An aspartate on a loop sits amid an otherwise helical patch of the target, a putative transposase. Acidic, aromatic and basic side chains surround it, and a nanobody (VHH) is modelled against this surface.

Target sequence: MYSYNRCDRNPERNHKKIRKKKGYFCLQVKGNQKALKEDIEDYFADKGFRKKLKGEGMYSRKTEKQRGRLETREYYYTEEIEWFIKRNKEWKEVKGIGASILTTEENGKKQEQKRYYITNITGEWKNL

Starting nanobody: QVQLQESGGGLVQTGGSLRLSCKASGRNFELKSAAWSRQAPGKQREFVASIFWKYDIEYYSGSVKGRFTVSRDNAKETVYLQMNDLKPEDSAVYYCAAYAKDYDEGNSYSPYYWGRGTQVTVSS

Modelled complex:
């Protein structure tokens, strides 16, 4: 089952992947796609690949503070996904994968939320 | 719990080679990725190489690319670092790290594990 959600950086754009004429999409990978999510999650969990992406400018970070609540959002992105396509041919239209990590800190309590994305939108990834 | 143990360090002449091993041990776990880092005295720990287990994808720091090779043996749950053409600036404690899933724990979190390190010394 496919679930359409907006990417963190894009307003909602609902593109059905089953249309005969391709549209642009940015989709959050949900838990009901467990195998797909695990592969992407495992890739972005590696600190070496995170460092690679940071050095290549495929990383961004934003921090906001409101009334003692600190929110830090980190984004990782890559289009070097031949490994992903070779093993997931039903996703051959995907051009990139990404991760976002939201860390919130309030009253000494820290929480972390991770989300993973697949997209066919390329180029200005920082606007995604 | 997963534990990592490095071995294979030692003293070697400039231009020589060493092969480091990192053995993962524990019950009912699966390695997802592994990495090598190093730290020389008075310096910060720096990244050396990574391997993404399932797809065999490798990444190297610029200072070691072309000289070092990371690899794995799934049956032995071991990560290797083949170090060729060694230079004095490669002298450091080398650390293994891994992202592993521990199936005996009742949580869904898969922590990142570190080994204790092995010393590599390259003499002129």
């Amino acid at each position: 089952m496919y679930s359409y959600n907006r990417c963190d950086r894009n307003p909602e754009r609902n593109h059905k992947k089953i249309r005969k004429k391709k549209g642009y999409f940015c989709l959050q990978v949900k838990g009901n796609q467990k195998a797909l999510k695990e592969d992407i999650e495992d890739y972005f969990a590696d600190k070496g690949f995170r460092k690679k992406l940071k050095g290549e400018g495929m990383y961004s970070r934003k921090t906001e503070k409101q009334r003692g609540r600190l929110e830090t959002r980190e984004y990782y992105y890559t289009e070097e996904i031949e490994w992903f396509i070779k093993r997931n041919k039903e996703w051959k239209e995907v051009k990139g994968i990404g991760a976002s990590i939201l860390t919130t800190e309030e009253n000494g309590k820290k929480q972390e939320q991770k989300r993973y994305y697949i997209t066919n939108i390329t180029g200005e990834w920082k606007n995604l | 719990q997963v534990q990592l143990q490095e071995s294979g360090g030692g003293l070697v002449q400039t231009g020589g080679s060493l092969r480091l091993s990192c053995k993962a041990s524990g019950r009912n776990f699966e390695l997802k990725s592994a990495a090598w880092s190093r730290q020389a005295p008075g310096k910060q720990r720096e990244f050396v190489a990574s391997i993404f287990w399932k797809y065999d994808i490798e990444y190297y720091s610029g200072s070691v690319k072309g000289r070092f090779t990371v690899s794995r043996d799934n049956a032995k749950e071991t990560v290797y670092l083949q170090m060729n053409d060694l230079k004095p600036e490669d002298s450091a404690v080398y650390y293994c790290a891994a992202y592993a899933k521990d199936y005996d724990e009742g949580n869904s979190y898969s922590p990142y594990y570190w080994g204790r390190g092995t010393q590599v010394t390259v003499s002129s």

The structures here are computed predictions, and every outcome comes from evaluating their interfaces, with nothing measured. Residues are numbered sequentially along each chain, not by an antibody scheme.

At the start, the binder's Ser33 and Ser50 hydrogen-bond to that aspartate, target Asp46. The binder's CDR2 covers target Tyr43, Phe49 and Trp83, while its Lys32 and Lys54 form salt bridges with target Asp42 and Asp39, respectively. Each trial modifies the best design so far, called the current lead.

## Trial 1: Position 99

In the binder's CDR3, Tyr99 rests against target Asp42 and Ala45. The substitution Tyr99 to Phe removes only its hydroxyl.

The change is disfavored by the calculation, so the starting design remains the current lead. The variant cannot be placed reliably on the target. The hydroxyl may matter beside the acidic Asp42, but no new contacts are available to confirm this.

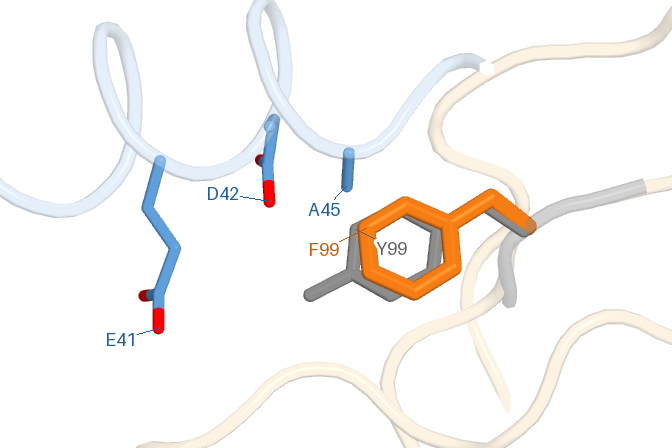
Binder Tyr99 (gray) to Phe (orange), laid onto the earlier design's pose, with target Glu41, Asp42 and Ala45 in blue. Throughout, dashed lines are the polar contacts of just the one model drawn; some don't hold up in repeat predictions, and the text doesn't count them.

## Trial 2: Serine at 99

Binder Tyr99 to Ser keeps a hydroxyl but removes the ring that meets target Asp42 and Ala45.

The calculation disfavors it, again without a dependable pose, and Tyr99 stays. Together these trials suggest that neither a bare ring nor a short polar side chain replaces tyrosine in this design.

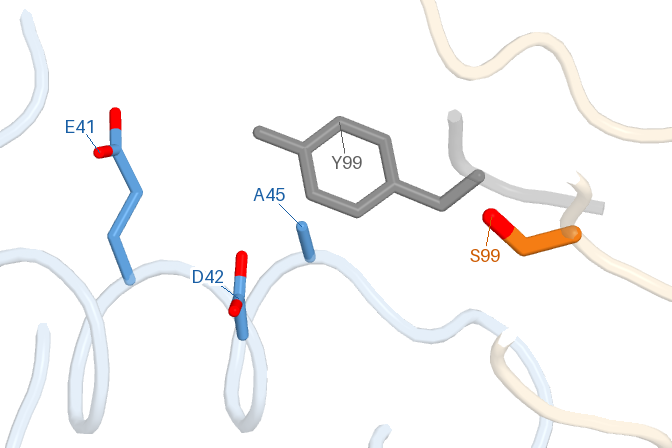
Binder Tyr99 to Ser, beside target Glu41, Asp42 and Ala45.

## Trial 3: Position 52

Phe52 to Tyr adds a hydroxyl to a CDR2 ring that touches target Asp42, Tyr43, Phe49 and Trp83.

This substitution is disfavored and is dropped. Its placement is uncertain, though a plausible reading is that this largely aromatic pocket has little room for an extra polar group.

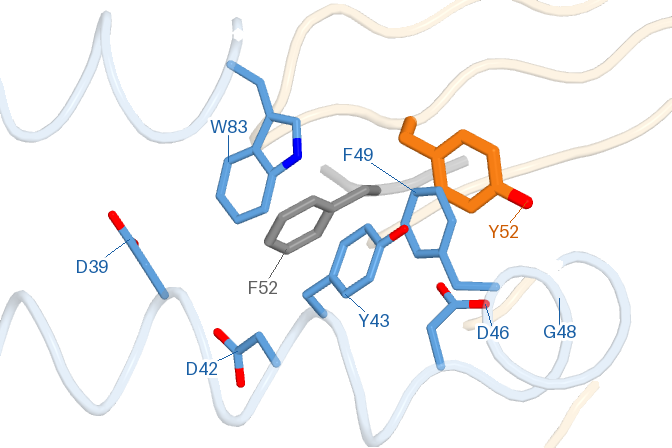
Binder Phe52 to Tyr, among target Asp42, Tyr43, Asp46, Phe49 and Trp83.

## Trial 4: The CDR2 aromatics

Three binder substitutions come together: Phe52 to Leu, Tyr55 to Phe and Tyr59 to Gln. Phe52 occupies the aromatic pocket, Tyr55 hydrogen-bonds to target Asp39 and touches Trp83 and Arg87, and Tyr59 lies against target Phe49 and Lys52.

The combination is favored by the calculation and becomes the current lead. Leu52 contacts target Tyr43, Asp46 and Phe49. Phe55 loses the hydrogen bond but adds target Asp42 and Tyr43, and Gln59 hydrogen-bonds to target Lys52. Nearby, binder Lys54 gains a salt bridge to target Asp42, and binder Ile57 reaches target Tyr43. A smaller residue at 52 may let the loop settle closer, though no single substitution can take the credit.

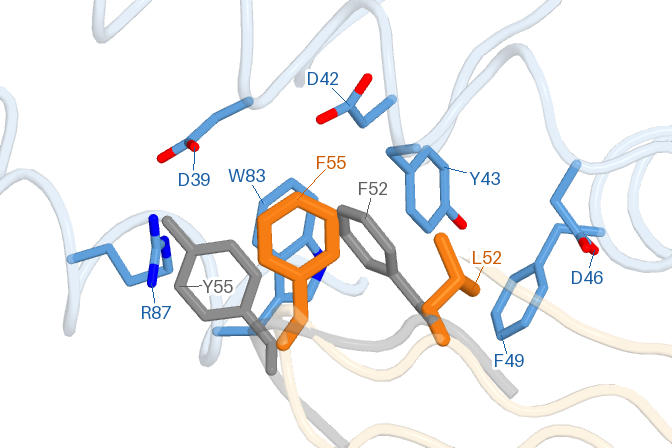
Binder Tyr55 to Phe and Phe52 to Leu, with target Asp39, Asp42, Tyr43, Phe49 and Trp83.

## Trial 5: Phenylalanine at 52

Binder Leu52 to Phe restores the original ring where leucine meets target Tyr43, Asp46 and Phe49.

The calculation strongly disfavors the reversal and finds no trustworthy pose, so Leu52 is kept. Because the starting design accommodates phenylalanine, context probably matters: with Phe55 alongside, the ring may no longer fit.

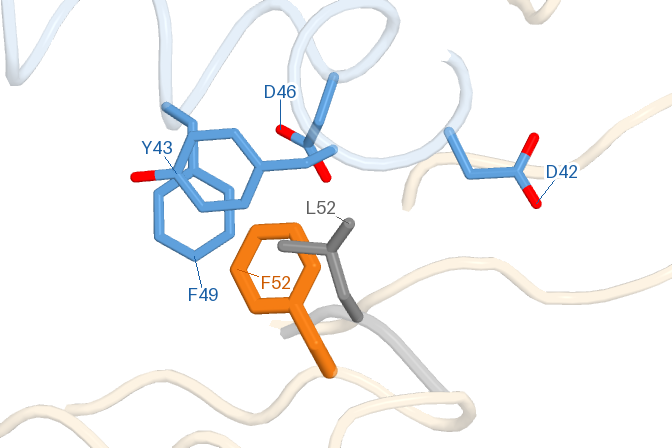
Binder Leu52 to Phe, near target Asp42, Tyr43, Asp46 and Phe49.

## Trial 6: Positions 54, 55 and 57

This trial combines Lys54 to Trp, Phe55 to Val and Ile57 to Ser in CDR2. Lys54 pairs with target Asp39 and Asp42, although it sits near the similarly charged Arg87. Binder Phe55 and Ile57 both touch target Tyr43 and Trp83, and Ile57 also covers Phe49.

The set is disfavored and is not adopted. Trp54 lies against target Asp42, Trp83 and Arg87 without salt bridges, Val55 retains only Trp83 and Arg87, and Ser57 only Trp83. Lost charge pairing and thinner coverage of the aromatic patch are both likely costs.

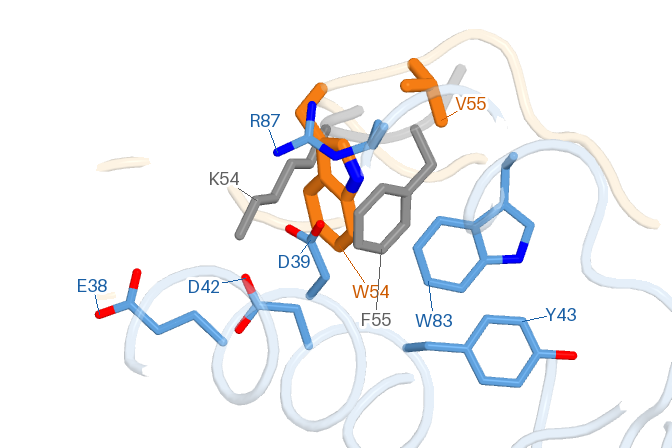
Binder Lys54 to Trp and Phe55 to Val, with target Asp39, Asp42, Tyr43, Trp83 and Arg87.

## Trial 7: Position 33

In CDR1, Ser33 to Glu replaces a small side chain that hydrogen-bonds to target Asp46.

The result is strongly disfavored by the calculation, and serine stays. No reliable complex emerges, but a longer, negative side chain would probably both crowd and repel the aspartate.

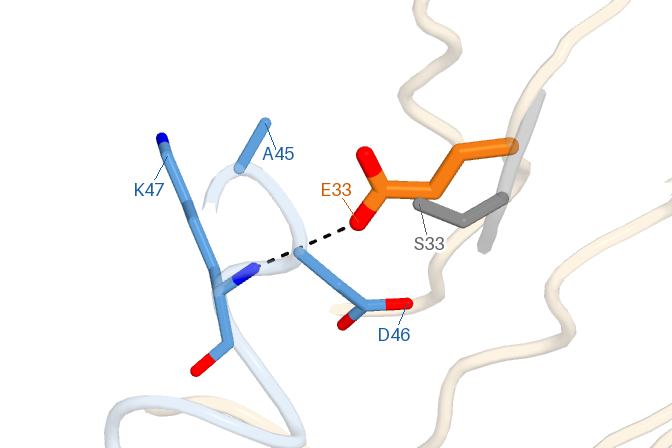
Binder Ser33 to Glu, beside target Ala45, Asp46 and Lys47.

## Trial 8: Position 32

Lys32 to Arg keeps the positive charge of a CDR1 residue that forms a salt bridge with target Asp42.

The calculation favors it, and Arg32 joins the current lead. It keeps that bridge and adds another to target Glu38. Its broad guanidinium group likely suits neighboring carboxylates better than lysine's single amine.

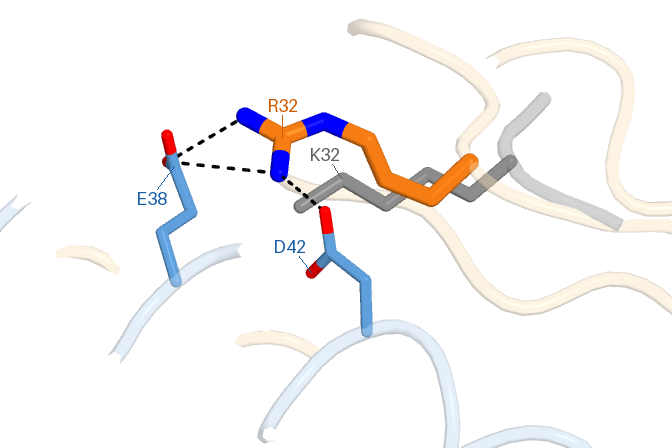
Binder Lys32 to Arg, with target Glu38 and Asp42.

## Trial 9: Position 59

In the current lead, binder Gln59 leans on target Phe49 and Lys52. Gln59 to Tyr returns this CDR2 position to its starting residue.

This reversal is favored and carried forward. Tyrosine has the same partners, so the gain may come from a ring fitting them more fully. A favored group of substitutions, like that in trial 4, can contain one worth undoing.

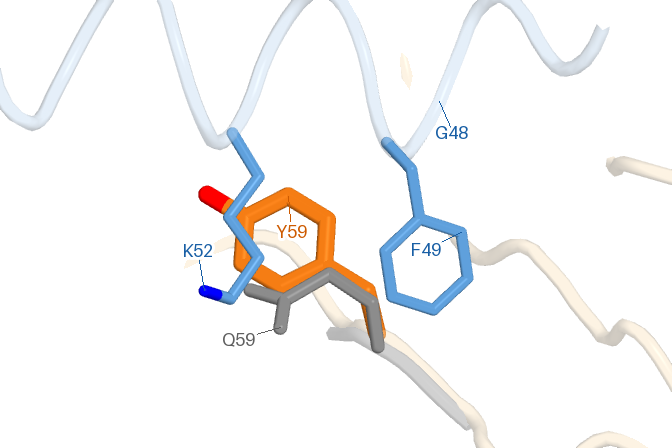
Binder Gln59 to Tyr, near target Gly48, Phe49 and Lys52.

## Trial 10: Positions 54, 57 and 112

The binder receives Lys54 to Ser, Ile57 to Leu and Tyr112 to Trp. Lys54 bridges target Asp39 and Asp42, Ile57 covers the aromatic patch, and Tyr112 in CDR3 touches target Lys47.

Together they are disfavored by the calculation, leaving the current lead unchanged. Trp112 adds packing against target Ala45 and Asp46 and a hydrogen bond to the Ala45 backbone. However, Ser54 loses the salt bridges, and binder Leu57 and Phe55 both lack contact with target Tyr43. The losses in CDR2 probably outweigh any gain in CDR3.

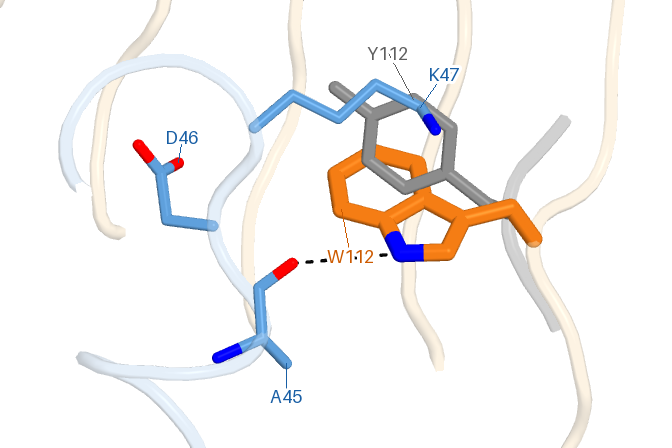
Binder Tyr112 to Trp, with target Ala45, Asp46 and Lys47.

## Trial 11: Position 55

Binder Phe55 to Tyr puts a hydroxyl back on the ring that contacts target Asp39, Asp42, Tyr43, Trp83 and Arg87.

The calculation is essentially indifferent, so Phe55 remains. Tyr55 hydrogen-bonds to both aspartates but leaves Tyr43, while binder Lys54 trades target Asp42 for Glu38. New hydrogen bonds must repay the cost of displacing water, and here gains and losses seem to cancel.

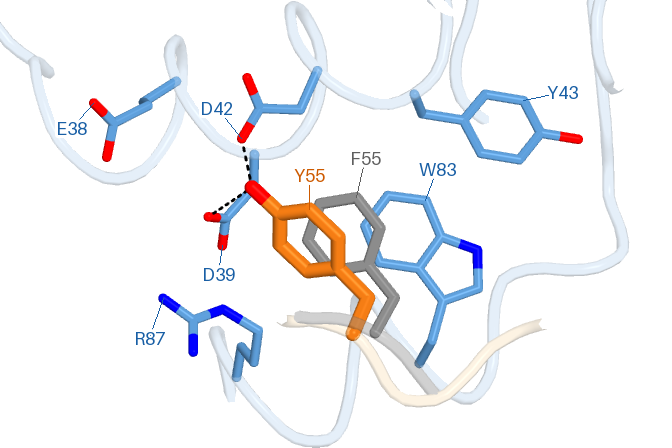
Binder Phe55 to Tyr, among target Glu38, Asp39, Asp42, Tyr43, Trp83 and Arg87.

## Trial 12: Positions 52, 99 and 112

Here the binder carries Leu52 to Ile, Tyr99 to Met and Tyr112 to Phe. In the current lead, Leu52 touches target Asp46 and Phe49, Tyr99 hydrogen-bonds to target Asp42 and touches Ala45, and Tyr112 meets target Lys47.

The variant is neither favored nor disfavored, and is set aside. Ile52 adds target Tyr43, Met99 keeps only Ala45, and Phe112 still reaches Lys47. Binder Lys54 also gains a backbone hydrogen bond with target Arg87. Closer CDR2 packing may offset what position 99 gives up.

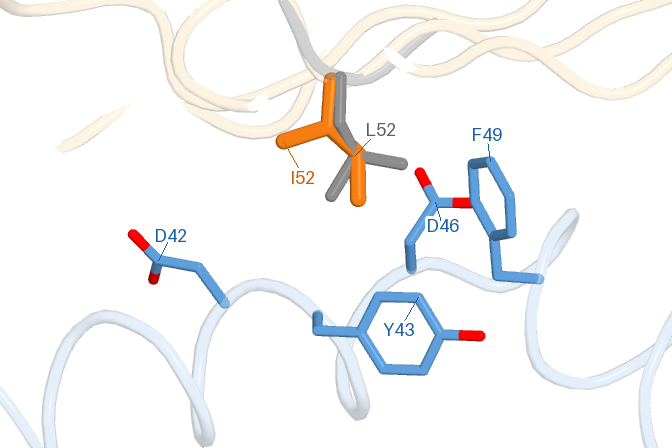
Binder Leu52 to Ile, with target Asp42, Tyr43, Asp46 and Phe49.

## Trial 13: Positions 32, 34 and 109

Arg32 to Lys and Ala34 to Ser in CDR1 accompany Tyr109 to Phe in CDR3. Arg32 pairs with target Glu38 and Asp42, Ala34 grazes target Asp46, and Tyr109 hydrogen-bonds to the backbone of target Glu112.

The calculation sees little difference, and the current lead stands. Lys32 pairs only with target Asp42, and neither Ser34 nor Phe109 holds a lasting contact. Given trial 8, a penalty might be expected, and the contacts do not explain its absence.

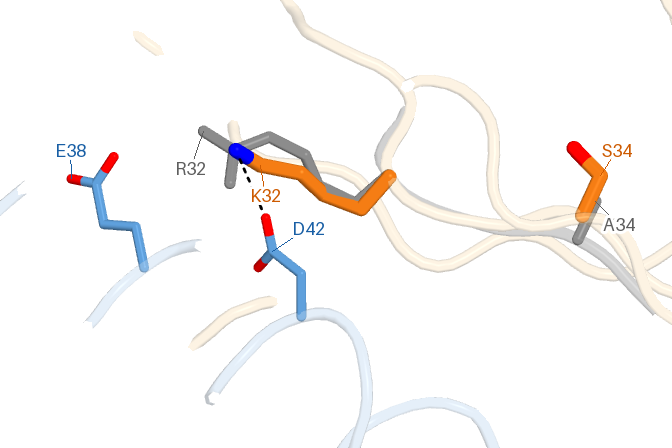
Binder Arg32 to Lys and Ala34 to Ser, with target Glu38 and Asp42.

## Trial 14: Position 50

Ser50 to Asp introduces an acid at a CDR2 position that hydrogen-bonds to target Asp46 and touches Phe49.

It comes out about level in the calculation, and Ser50 is retained. Asp50 rests on target Gly48, close to the negative Asp46, and binder Arg32 loses its bridge to target Glu38. These contacts look unhelpful and leave the tolerance unexplained.

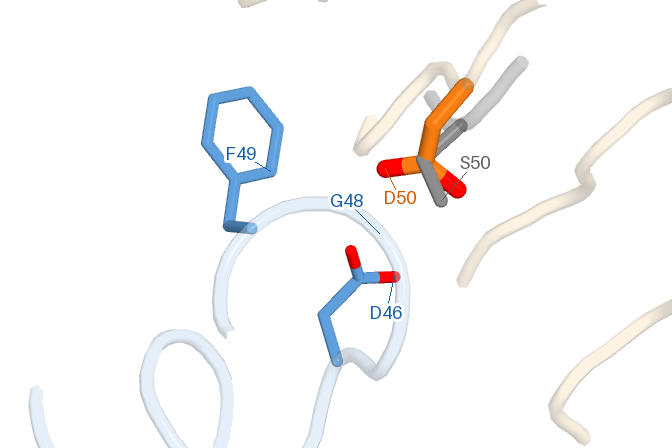
Binder Ser50 to Asp, beside target Asp46, Gly48 and Phe49.

## Trial 15: Positions 33, 59 and 112

The binder substitutions are Ser33 to Arg, Tyr59 to Glu and Tyr112 to Gln. Ser33 hydrogen-bonds to target Asp46, Tyr59 covers target Phe49 and Lys52, and Tyr112 lies along target Lys47.

The calculation strongly disfavors this set, which is discarded. Arg33 forms a salt bridge with target Asp46, but Glu59 only skims its partners and Gln112 makes no stable contact. The binder shifts, bringing other CDR3 residues onto target Lys47 and Gly48 and breaking the salt bridges of its Arg32. Bulk at 33, the missing rings, or both could be responsible.

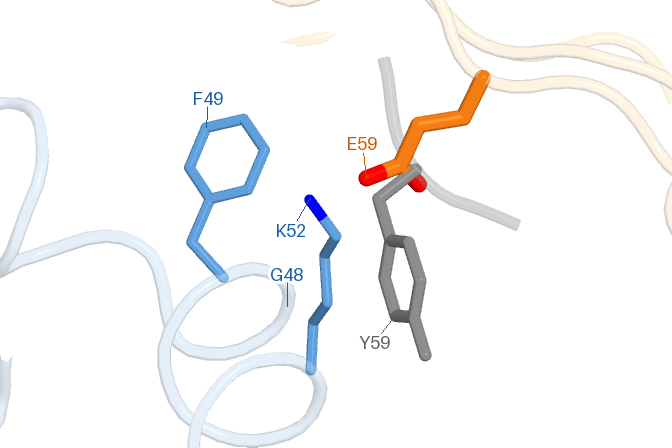
Binder Tyr59 to Glu, near target Gly48, Phe49 and Lys52.

## Trial 16: Positions 52, 58 and 104

Leu52 to Ile and Glu58 to Thr in CDR2 are combined with Asp104 to Tyr in CDR3. Leu52 contacts target Asp46 and Phe49, Glu58 just brushes Phe49, and Asp104 has no consistent partner on the target.

The combination is favored by the calculation and becomes the current lead. As in trial 12, Ile52 adds target Tyr43, while binder Lys54 gains packing against target Asp42 and a backbone hydrogen bond with Arg87. Thr58 remains marginal and Tyr104 makes no lasting contact. Isoleucine's shape may help, as may removing two negative charges from a binder facing an acidic patch, but the trial cannot separate these effects.

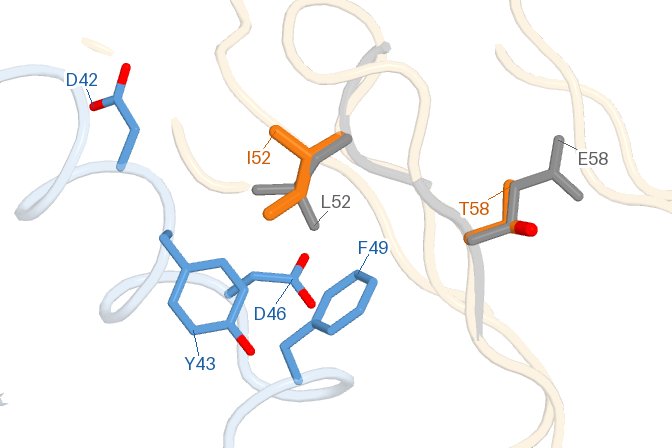
Binder Leu52 to Ile and Glu58 to Thr, with target Asp42, Tyr43, Asp46 and Phe49.

## What the target wants

The design from trial 16 is the best overall, and the calculation strongly favors it over the start. It carries Lys32 to Arg, Phe52 to Ile, Tyr55 to Phe, Glu58 to Thr and Asp104 to Tyr.

Final nanobody: QVQLQESGGGLVQTGGSLRLSCKASGRNFELRSAAWSRQAPGKQREFVASIIWKFDITYYSGSVKGRFTVSRDNAKETVYLQMNDLKPEDSAVYYCAAYAKDYYEGNSYSPYYWGRGTQVTVSS

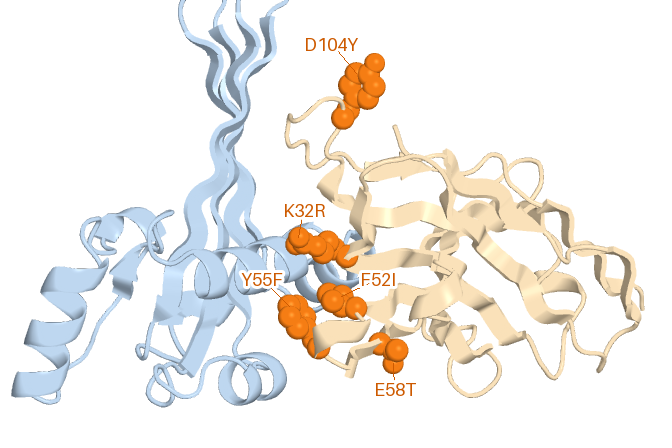
The final complex, with the target in pale blue, the binder in pale orange and side chains that differ from the start as orange spheres.

The predictions favor a well-fitted hydrophobic CDR2 over target Tyr43, Phe49 and Trp83. In the binder, that means isoleucine or leucine at 52, phenylalanine or tyrosine at 55, and tyrosine at 59. They also favor positive charge facing target Glu38, Asp39 and Asp42, supplied by binder Arg32 and Lys54. Binder Lys54 and Ile57 seem worth keeping, although they are only ever replaced in groups.

Around target Asp46, the favored designs keep a small hydrogen-bonding serine at binder position 33, while position 50 also tolerates aspartate. Binder Tyr99 is preferred to phenylalanine or serine, and a ring at 112 maintains contact with target Lys47.

The predictions argue against long, charged side chains at binder position 33, a ring at 52 alongside Phe55, and giving up CDR2 packing and salt bridges for new contacts elsewhere.